Side-chain replacements in a nanobody directed at ribosomal protein uS17

Target, bacterial small ribosomal subunit protein uS17: MKREKVGRVVSDRMAKTIVVEVERRQRHPLYRKFVNKRSKFHAHDEANRAVIGDLVKIEETRPLSRKKHWKLVEILKQAEA

Starting nanobody (VHH): QVKLEESGGGSVQAGGSLRLSCAASGHTIRTSIVGWFRQVPGKEREGVARIIVVRGSTWYADSVRDRFTISQDNAKNTVYLQMNSLKLEDTAIYYCTLREYSPTRREAGPAVWGQGTQVTVSS

Folding the sequences together gives this model.
């Protein structure tokens, strides 16, 4: 089963590649309280469809390059700016 | 100063078609991201369709995919939204937006919004 993530596009400068920032609420291992964690993922955008600010769904895939282990599945909301 | 003028709205029976136009002045669409949003009063605006003109890349919301088509005419500096097989839920005010597109920018820039055009679908 392939993992999916939802996040915002924070970079679209590279051809066929976007950087997606995903925010997660995680339980702090020491304090037993929740904190927000943000991680960035490189995802393949074959058709260059996504732009900065878009809310997107990405899916885990075989490594497409050294850094690119995700692909764009869907643009959920276009950036309003 | 960039201005957008939407036109082509109106009333139509379900299953019908309308074509919206968004004419831009003061800036070329060729170097722009042009989008269509719609809003039903009392609800959040939702993105409908978008074109990144220099890339030729289009996007459509799932609710309109295969029914709506966005296109451009660079000579008239105009973007169109062809709306086919219209449904009651497509009733909304439709807004055109335009943003500068640059491959070197690091954040979404400000968008210019049109005044909106009403689309009403009846049974």
């Amino acid at each position: 089963m392939k993992r999916e993530k939802v996040g915002r596009v924070v970079s679209d400068r590279m051809a066929k590649t976007i950087v997606v920032e995903v925010e997660r609420r995680q339980r702090h291992p020491l304090y037993r309280k929740f904190v927000n964690k943000r991680s960035k993922f490189h995802a393949h955008d074959e058709a260059n469809r996504a732009v900065i600010g878009d809310l997107v769904k990405i899916e885990e895939t075989r490594p497409l390059s050294r850094k690119k282990h995700w692909k764009l599945v869907e643009i959920l909301k276009q950036a309003e700016a | 100063q960039v201005k957008l003028e939407e036109s082509g709205g109106g009333s139509v029976q379900a299953g019908g078609s309308l074509r919206l136009s968004c004419a831009a002045s003061g800036h070329t669409i060729r170097t722009s991201i042009v989008g269509w949003f719609r809003q039903v009063p009392g609800k959040e605006r939702e993105g409908v369709a978008r074109i990144i003109v220099v890339r030729g890349s289009t996007w459509y919301a799932d609710s309109v995919r295969d029914r709506f088509t966005i296109s451009q005419d660079n000579a008239k500096n105009t973007v169109y939204l062809q709306m086919n097989s219209l449904k009651l839920e497509d009733t909304a005010i439709y807004y055109c937006t335009l943003r500068e597109y640059s491959p070197t920018r690091r954040e979404a820039g400000p968008a210019v919004w049109g005044q909106g055009t009403q689309v009403t679908v009846s049974s």

The site comprises target strand residues D54 and E74 to K77, with loop residues around D12, A47 to V51, and Q78 to A81. At the start, binder CDR1 and CDR2 meet the A47 to V51 loop, the framework lies along the target's C-terminal segment, and CDR3 reaches target A81 and approaches R13. Numbering is sequential along each chain and follows no antibody scheme. All structures and effects on binding come from computation, not experiment. Each variant is compared with the parent sequence, the best design up to that point.

The CDR2 replacement S57L leaves predicted affinity about the same. Serine hydrogen-bonds to the backbone of target A47 and N48 and rests against R49, whereas leucine only grazes them. Binder I52 also loses contact with target V51. These interactions appear dispensable in this setting, and the parent sequence is kept.

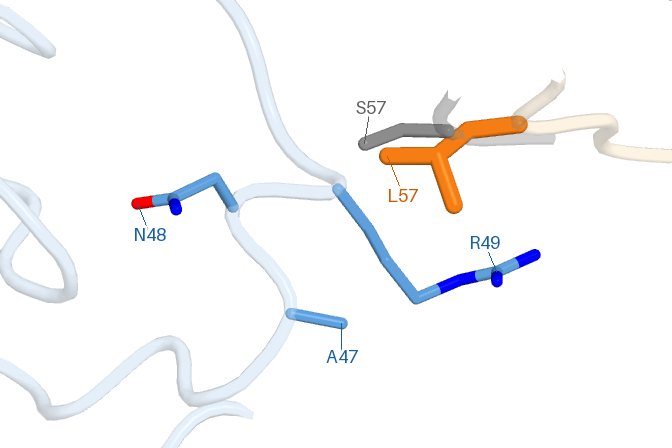
S57L beside target A47, N48 and R49, with the old side chain gray, the new one orange and target residues blue. Throughout, dashed lines are the polar contacts of just the one model drawn; a bond that most other predictions lack is treated as absent in the text.

With T104F in CDR3, the predicted effect is neutral. Both side chains merely brush target R13, so the larger ring finds little to cover. A salt bridge appears between binder R45 and target E80 without evident benefit, and T104 stays.

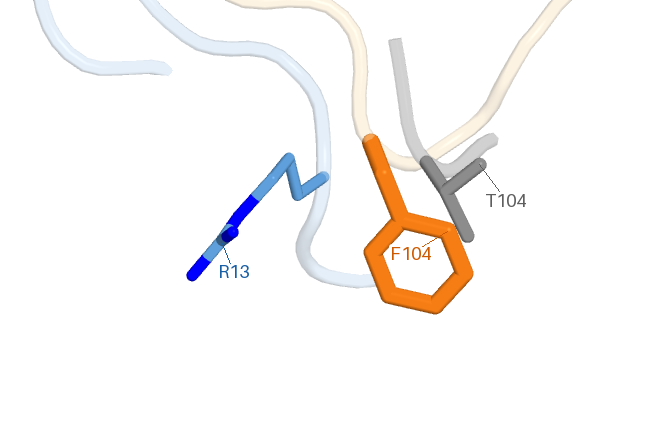
T104F near target R13.

When G35D and R106N are combined, predicted affinity falls sharply. In the parent sequence, G35 of CDR1 lies at the edge of target Q78, and R106 of CDR3 sits near the like-charged target R13. The variant cannot be placed reliably on the target. Aspartate may crowd the space left by glycine, but neither replacement can be blamed separately.

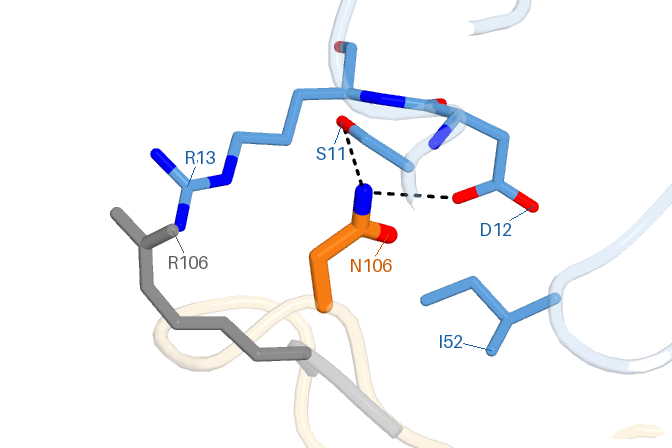
R106N with target S11, D12, R13 and I52.

A108H in CDR3 raises predicted affinity. Alanine makes only marginal contact with target I52 and A81, while histidine lies against target D12 and hydrogen-bonds to it. A longer side chain able to donate a hydrogen bond plausibly suits this acidic residue. Binder R50 also gains contact with target V51, and binder R99 bonds to the backbone of target A81. This variant becomes the parent sequence.

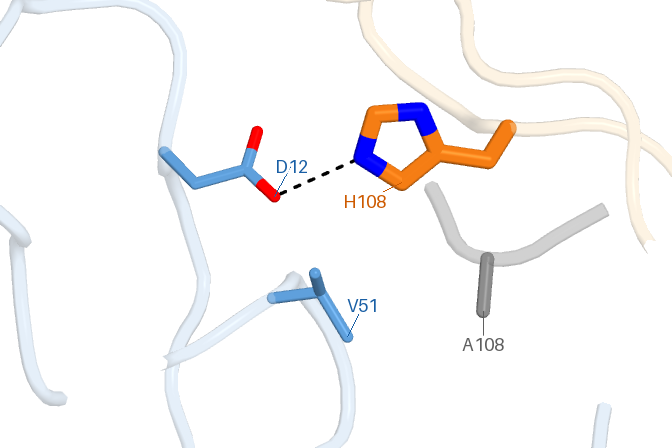
A108H with target D12 and V51, the two binders superposed.

The predicted effect of R50V, P103A and T104N together is strongly negative, and the variant has no dependable modelled complex. In CDR2, R50 forms a salt bridge with target D54, hydrogen-bonds to the R49 backbone and contacts V51 and Q78. Binder P103 and T104 only skim target R13. Losing R50 is the likeliest cause, since valine has neither its charge nor its reach, although that replacement is not tested alone.

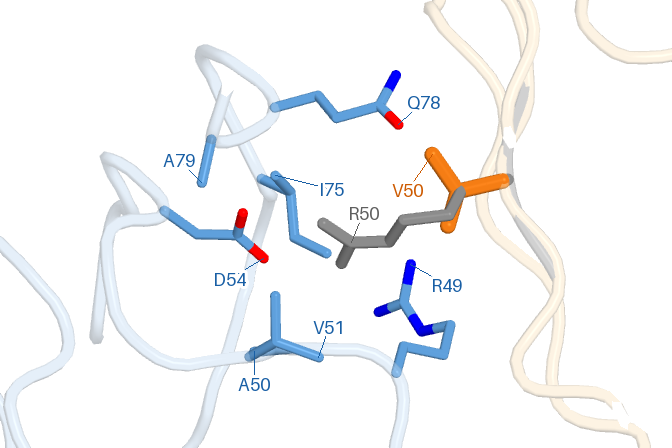
R50V laid onto the earlier pose, among target residues including R49, V51, D54 and Q78.

Pairing I33W in CDR1 with R55N in CDR2 makes no appreciable difference to predicted affinity. Tryptophan covers target V51 as isoleucine does, and asparagine bonds to the backbone of target N48, the residue that arginine engages. Among other shifts, binder W59 gains contact with target K77 and binder R99 lets go of target A81. Neither replacement is retained.

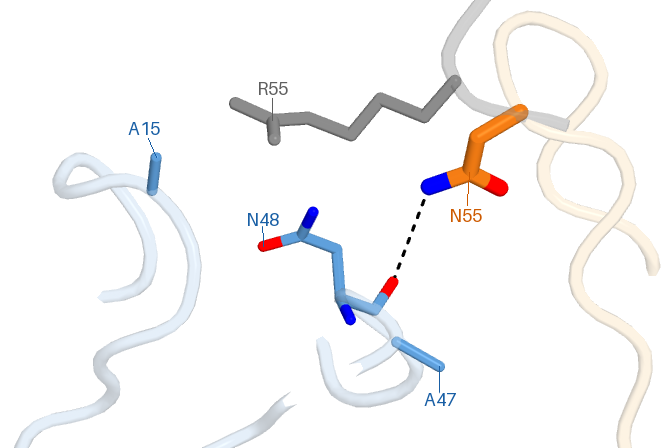
R55N beside target A15, A47 and N48.

R99L in CDR3 causes a large fall in predicted affinity. Arginine lies against the terminal target residue A81 and hydrogen-bonds to its backbone; with leucine, no reliable binding arrangement emerges. The preceding variant loses the same contacts without penalty, so they do not explain the result. Arginine may instead matter for the shape or charge of CDR3.

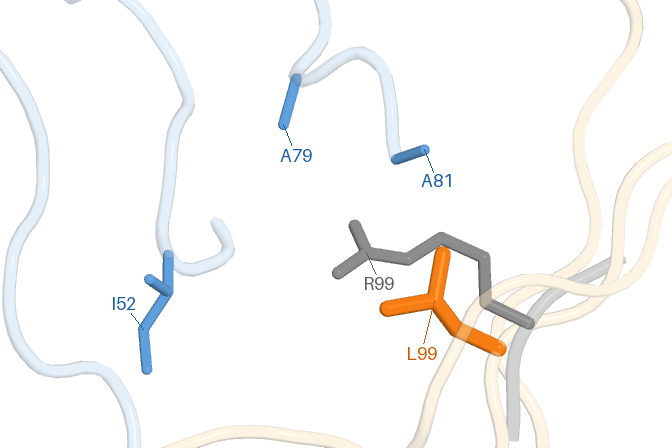
R99L with target I52, A79 and A81.

For G35P, P103T and R105K together, the predicted effect is neutral. Binder position 35 stays at the fringe of target Q78, and positions 103 and 105 at the fringe of target R13. The interface is essentially unaltered, and the parent sequence stands.

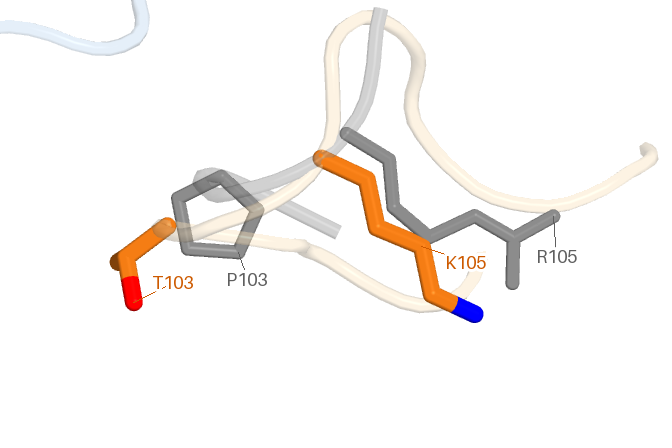
R105K and P103T, with no target residue close enough to draw.

Predicted affinity rises with I33R and R55F. Arginine at 33 preserves the contact with target V51, presumably through its aliphatic stem. Phenylalanine at 55 rests on target N48 but gives up the hydrogen bond. Binder S57, W59 and T97 gain contacts with target R49, K77 and A81, respectively, while binder I52 leaves target V51 and binder R99 leaves target A81. The benefit cannot be assigned to either replacement, and both are carried forward.

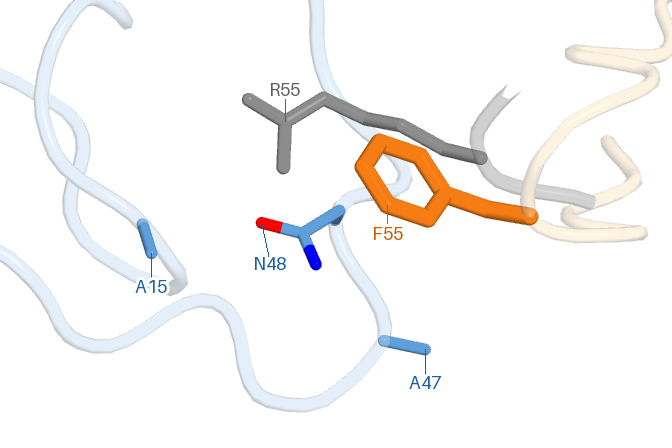
R55F beside target A15, A47 and N48.

The combination of F55E, S57T and E107S has a positive predicted effect. Glutamate at 55 keeps the contact with target N48 and adds a hydrogen bond, a natural pairing of carboxylate and amide. Threonine at 57 sits against target A47 and R49 without serine's bonds to the backbone. Position 107 in CDR3 stays marginal to target V51. The N48 bond may contribute, though the gain belongs to the set and comes despite lost contacts with target V51 and A81 elsewhere. All three enter the parent sequence.

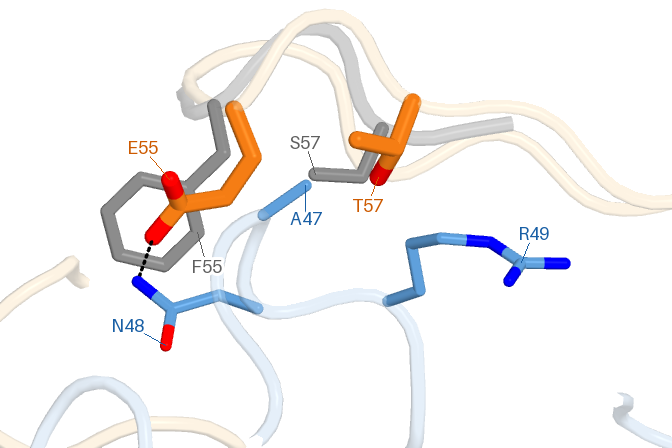
S57T and F55E with target A47, N48 and R49.

E100P leaves predicted affinity essentially level. Neither residue at this CDR3 position makes lasting contact with the target, and the loop appears to tolerate both the lost charge and proline's restricted backbone. E100 is kept.

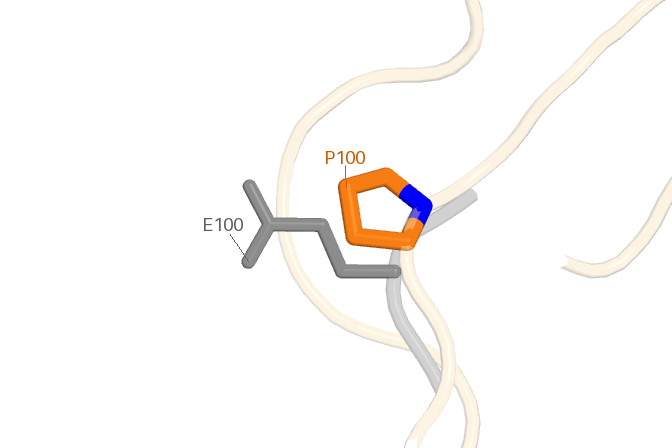
E100P, with no target residue near enough to show.

At the neighbouring position, Y101I lowers predicted affinity steeply. Tyrosine touches target N48 only lightly, and isoleucine has no persistent partner. The salt bridge from binder R45 to target E80 disappears, while contacts with target V51 and A81 form elsewhere. These changes do not readily account for so large a loss; the aromatic ring may support the conformation of CDR3.

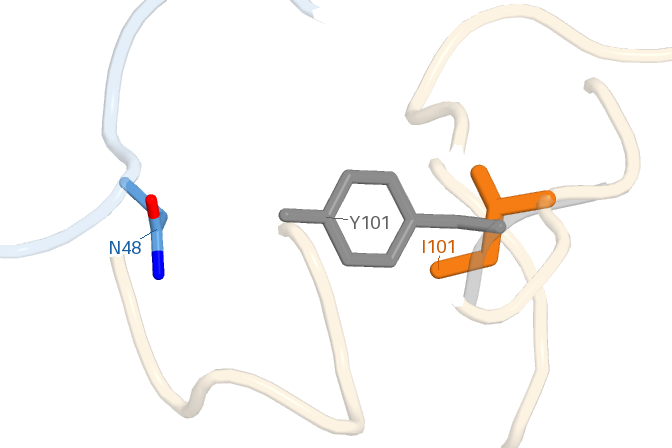
Y101I near target N48.

The predicted effect of E55R, which restores the starting residue, is negative. Arginine still lies against target N48 but lacks glutamate's hydrogen bond, and binder R45 loses its bridge to target E80. This single replacement shows that glutamate is favored over arginine in this parent sequence. The hydrogen bond may be only part of the reason, since arginine forms one in an earlier design and the F55 variant advances without it.

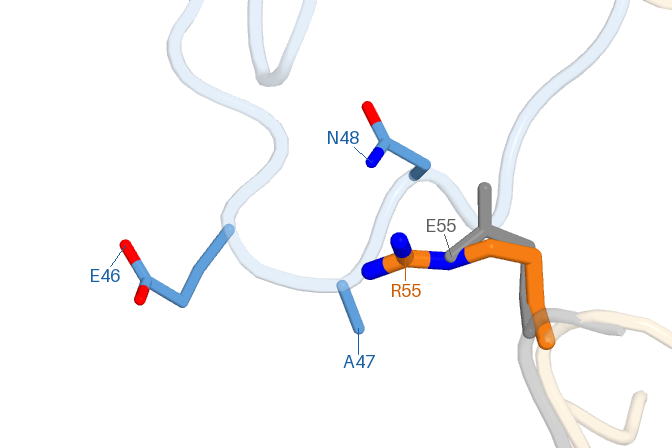
E55R beside target E46, A47 and N48.

With T57E, predicted affinity falls. Glutamate retains threonine's contacts with target A47 and R49 and adds a salt bridge to R49, while binder R106 gains a bond to the backbone of target N48. The contacts therefore do not explain the loss. The cost of desolvating a carboxylate, or of placing it near binder E55, may outweigh the new pairing.

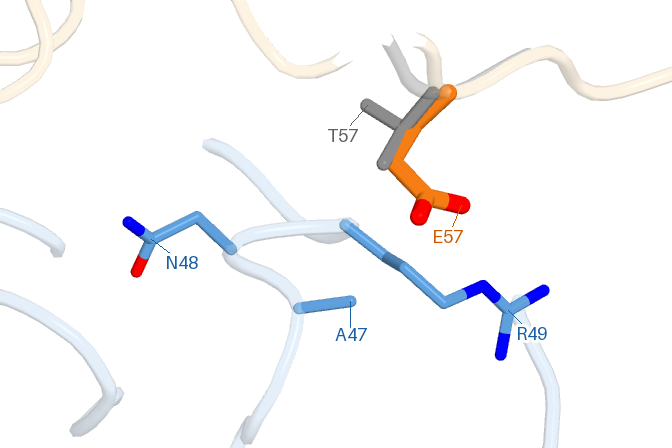
T57E with target A47, N48 and R49.

Y101D and S107D together have a negative predicted effect. Position 101 trades a faint contact with target N48 for one with V51, and position 107 loses its slight contact with V51. Binder R106 gains a salt bridge to target D12, but binder E55 loses its bond to target N48. Removal of the tyrosine and the added negative charge are both possible causes.

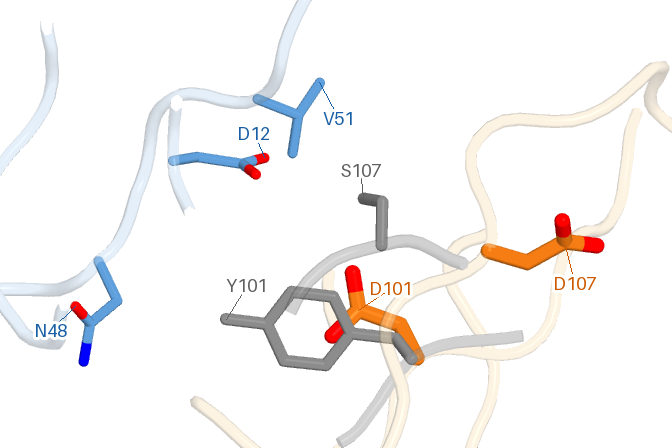
S107D and Y101D with target D12, N48 and V51.

Predicted affinity falls with Y101G. The light touch on target N48 is lost, and no other contact changes. Isoleucine, aspartate and glycine at this position all occur in poorer variants, which suggests a structural role for tyrosine beyond its small direct contact.

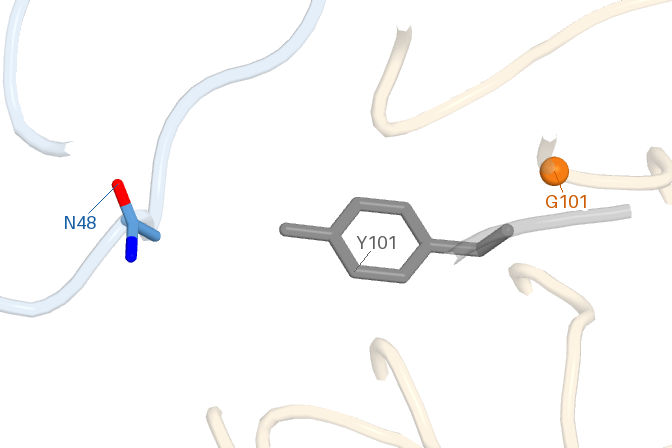
Y101G near target N48.

For R106S, the predicted effect is negative. In the current parent sequence, R106 hydrogen-bonds to the backbone of target D12 and M14 and to N48, and it also lies against D12 and N48. Serine only grazes target D12 and R13, and the bridge from binder R45 to target E80 is lost. Arginine's length and hydrogen-bond donors probably let it span two target loops that serine cannot.

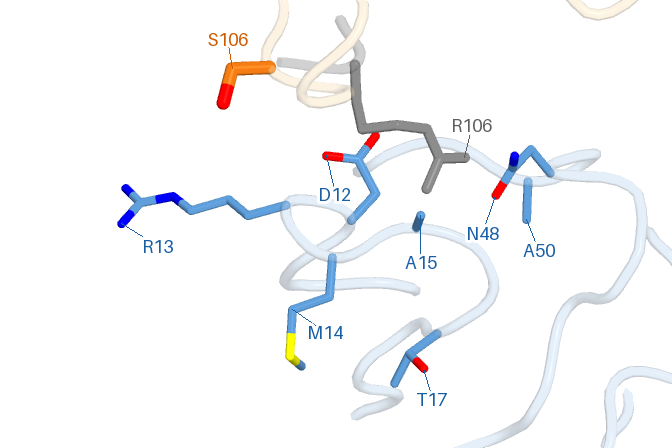
R106S among target residues including D12, R13, M14 and N48.

R33I, E55R and S107E return three positions to their starting residues, and predicted affinity falls sharply. Position 33 still contacts target V51, position 55 loses its hydrogen bond to target N48, and position 107 shifts its faint contact from target V51 to target I52. Binder H108 regains a bond to target D12, while binder R106 no longer rests against that residue. The loss exceeds that of E55R alone, suggesting that R33, S107 or both also contribute.

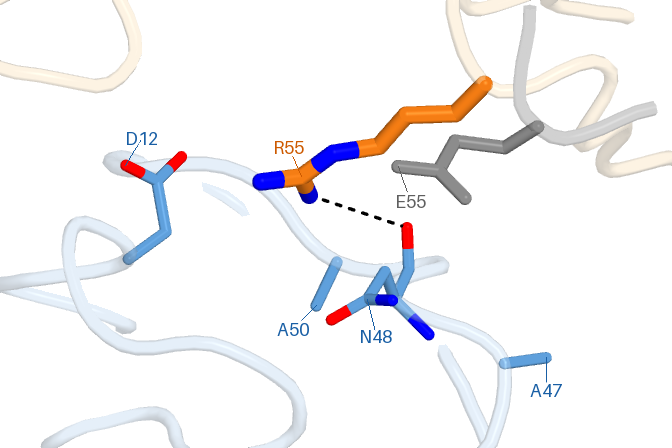
E55R with target D12, A47, N48 and A50.

A111G in CDR3 has a neutral predicted effect and is not adopted. Removing the methyl group loosens the contact with target A81, but binder T97 and W113 meet that residue and may compensate. The bridge from binder R45 to target E80 is lost without penalty, so its loss is a doubtful explanation for earlier declines.

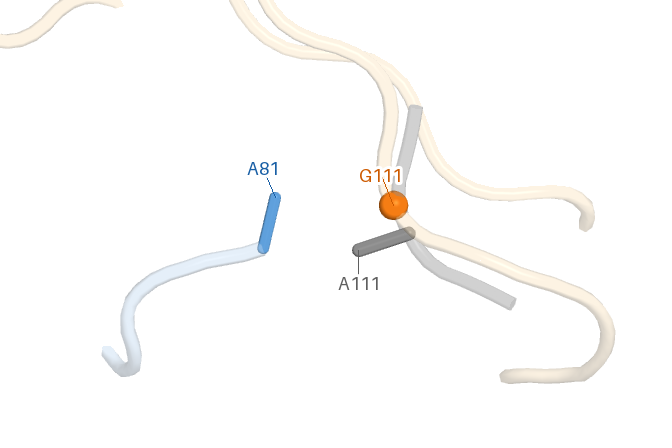
A111G beside target A81.

The best design carries I33R, R55E, S57T, E107S and A108H. Its predicted affinity is far above that of the starting nanobody, and its interface is modelled with moderate confidence.

Best design: QVKLEESGGGSVQAGGSLRLSCAASGHTIRTSRVGWFRQVPGKEREGVARIIVVEGTTWYADSVRDRFTISQDNAKNTVYLQMNSLKLEDTAIYYCTLREYSPTRRSHGPAVWGQGTQVTVSS

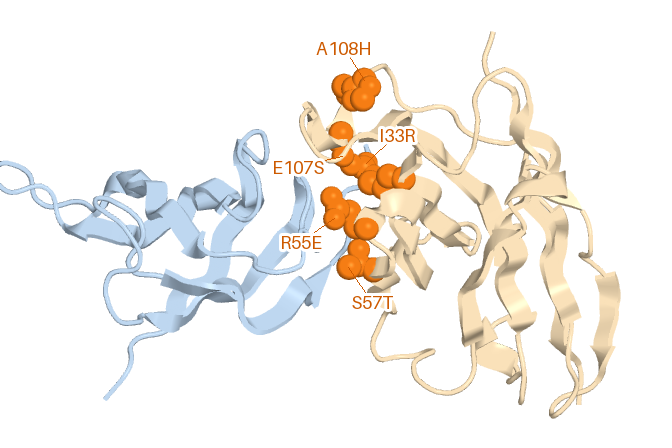
The whole final complex, with the target pale blue, the binder pale orange and side chains that differ from the start as orange spheres.

The predictions favor a binder that holds the target's C-terminal segment while supplying polar partners to the loops around target D12 and N48. Binder W36 and A49 make backbone hydrogen bonds to target Q78, and the aromatic binder residues F37 and W59 cover target I75, K77, Q78 and E80 between them, although none of these positions is varied. Long, positively charged side chains suit binder position 50, which pairs with target D54, and position 106, which links target D12, M14 and N48. Glutamate is preferred to arginine at binder 55, facing target N48, and threonine to glutamate at 57, facing target A47 and R49. Binder R33, against target V51, and S107 are supported only in combinations. Histidine at 108 helps when introduced, though its bond to target D12 does not persist in the best design.

The predictions argue against shortening binder R106, making R50 or R99 hydrophobic, or replacing Y101 with the non-aromatic residues tried. Binder R99 and Y101 show that a residue with little direct contact can still matter. Extra bulk at binder 104 brings no predicted gain, and an added salt bridge to target R49 or E80 is not in itself a sign of higher predicted affinity.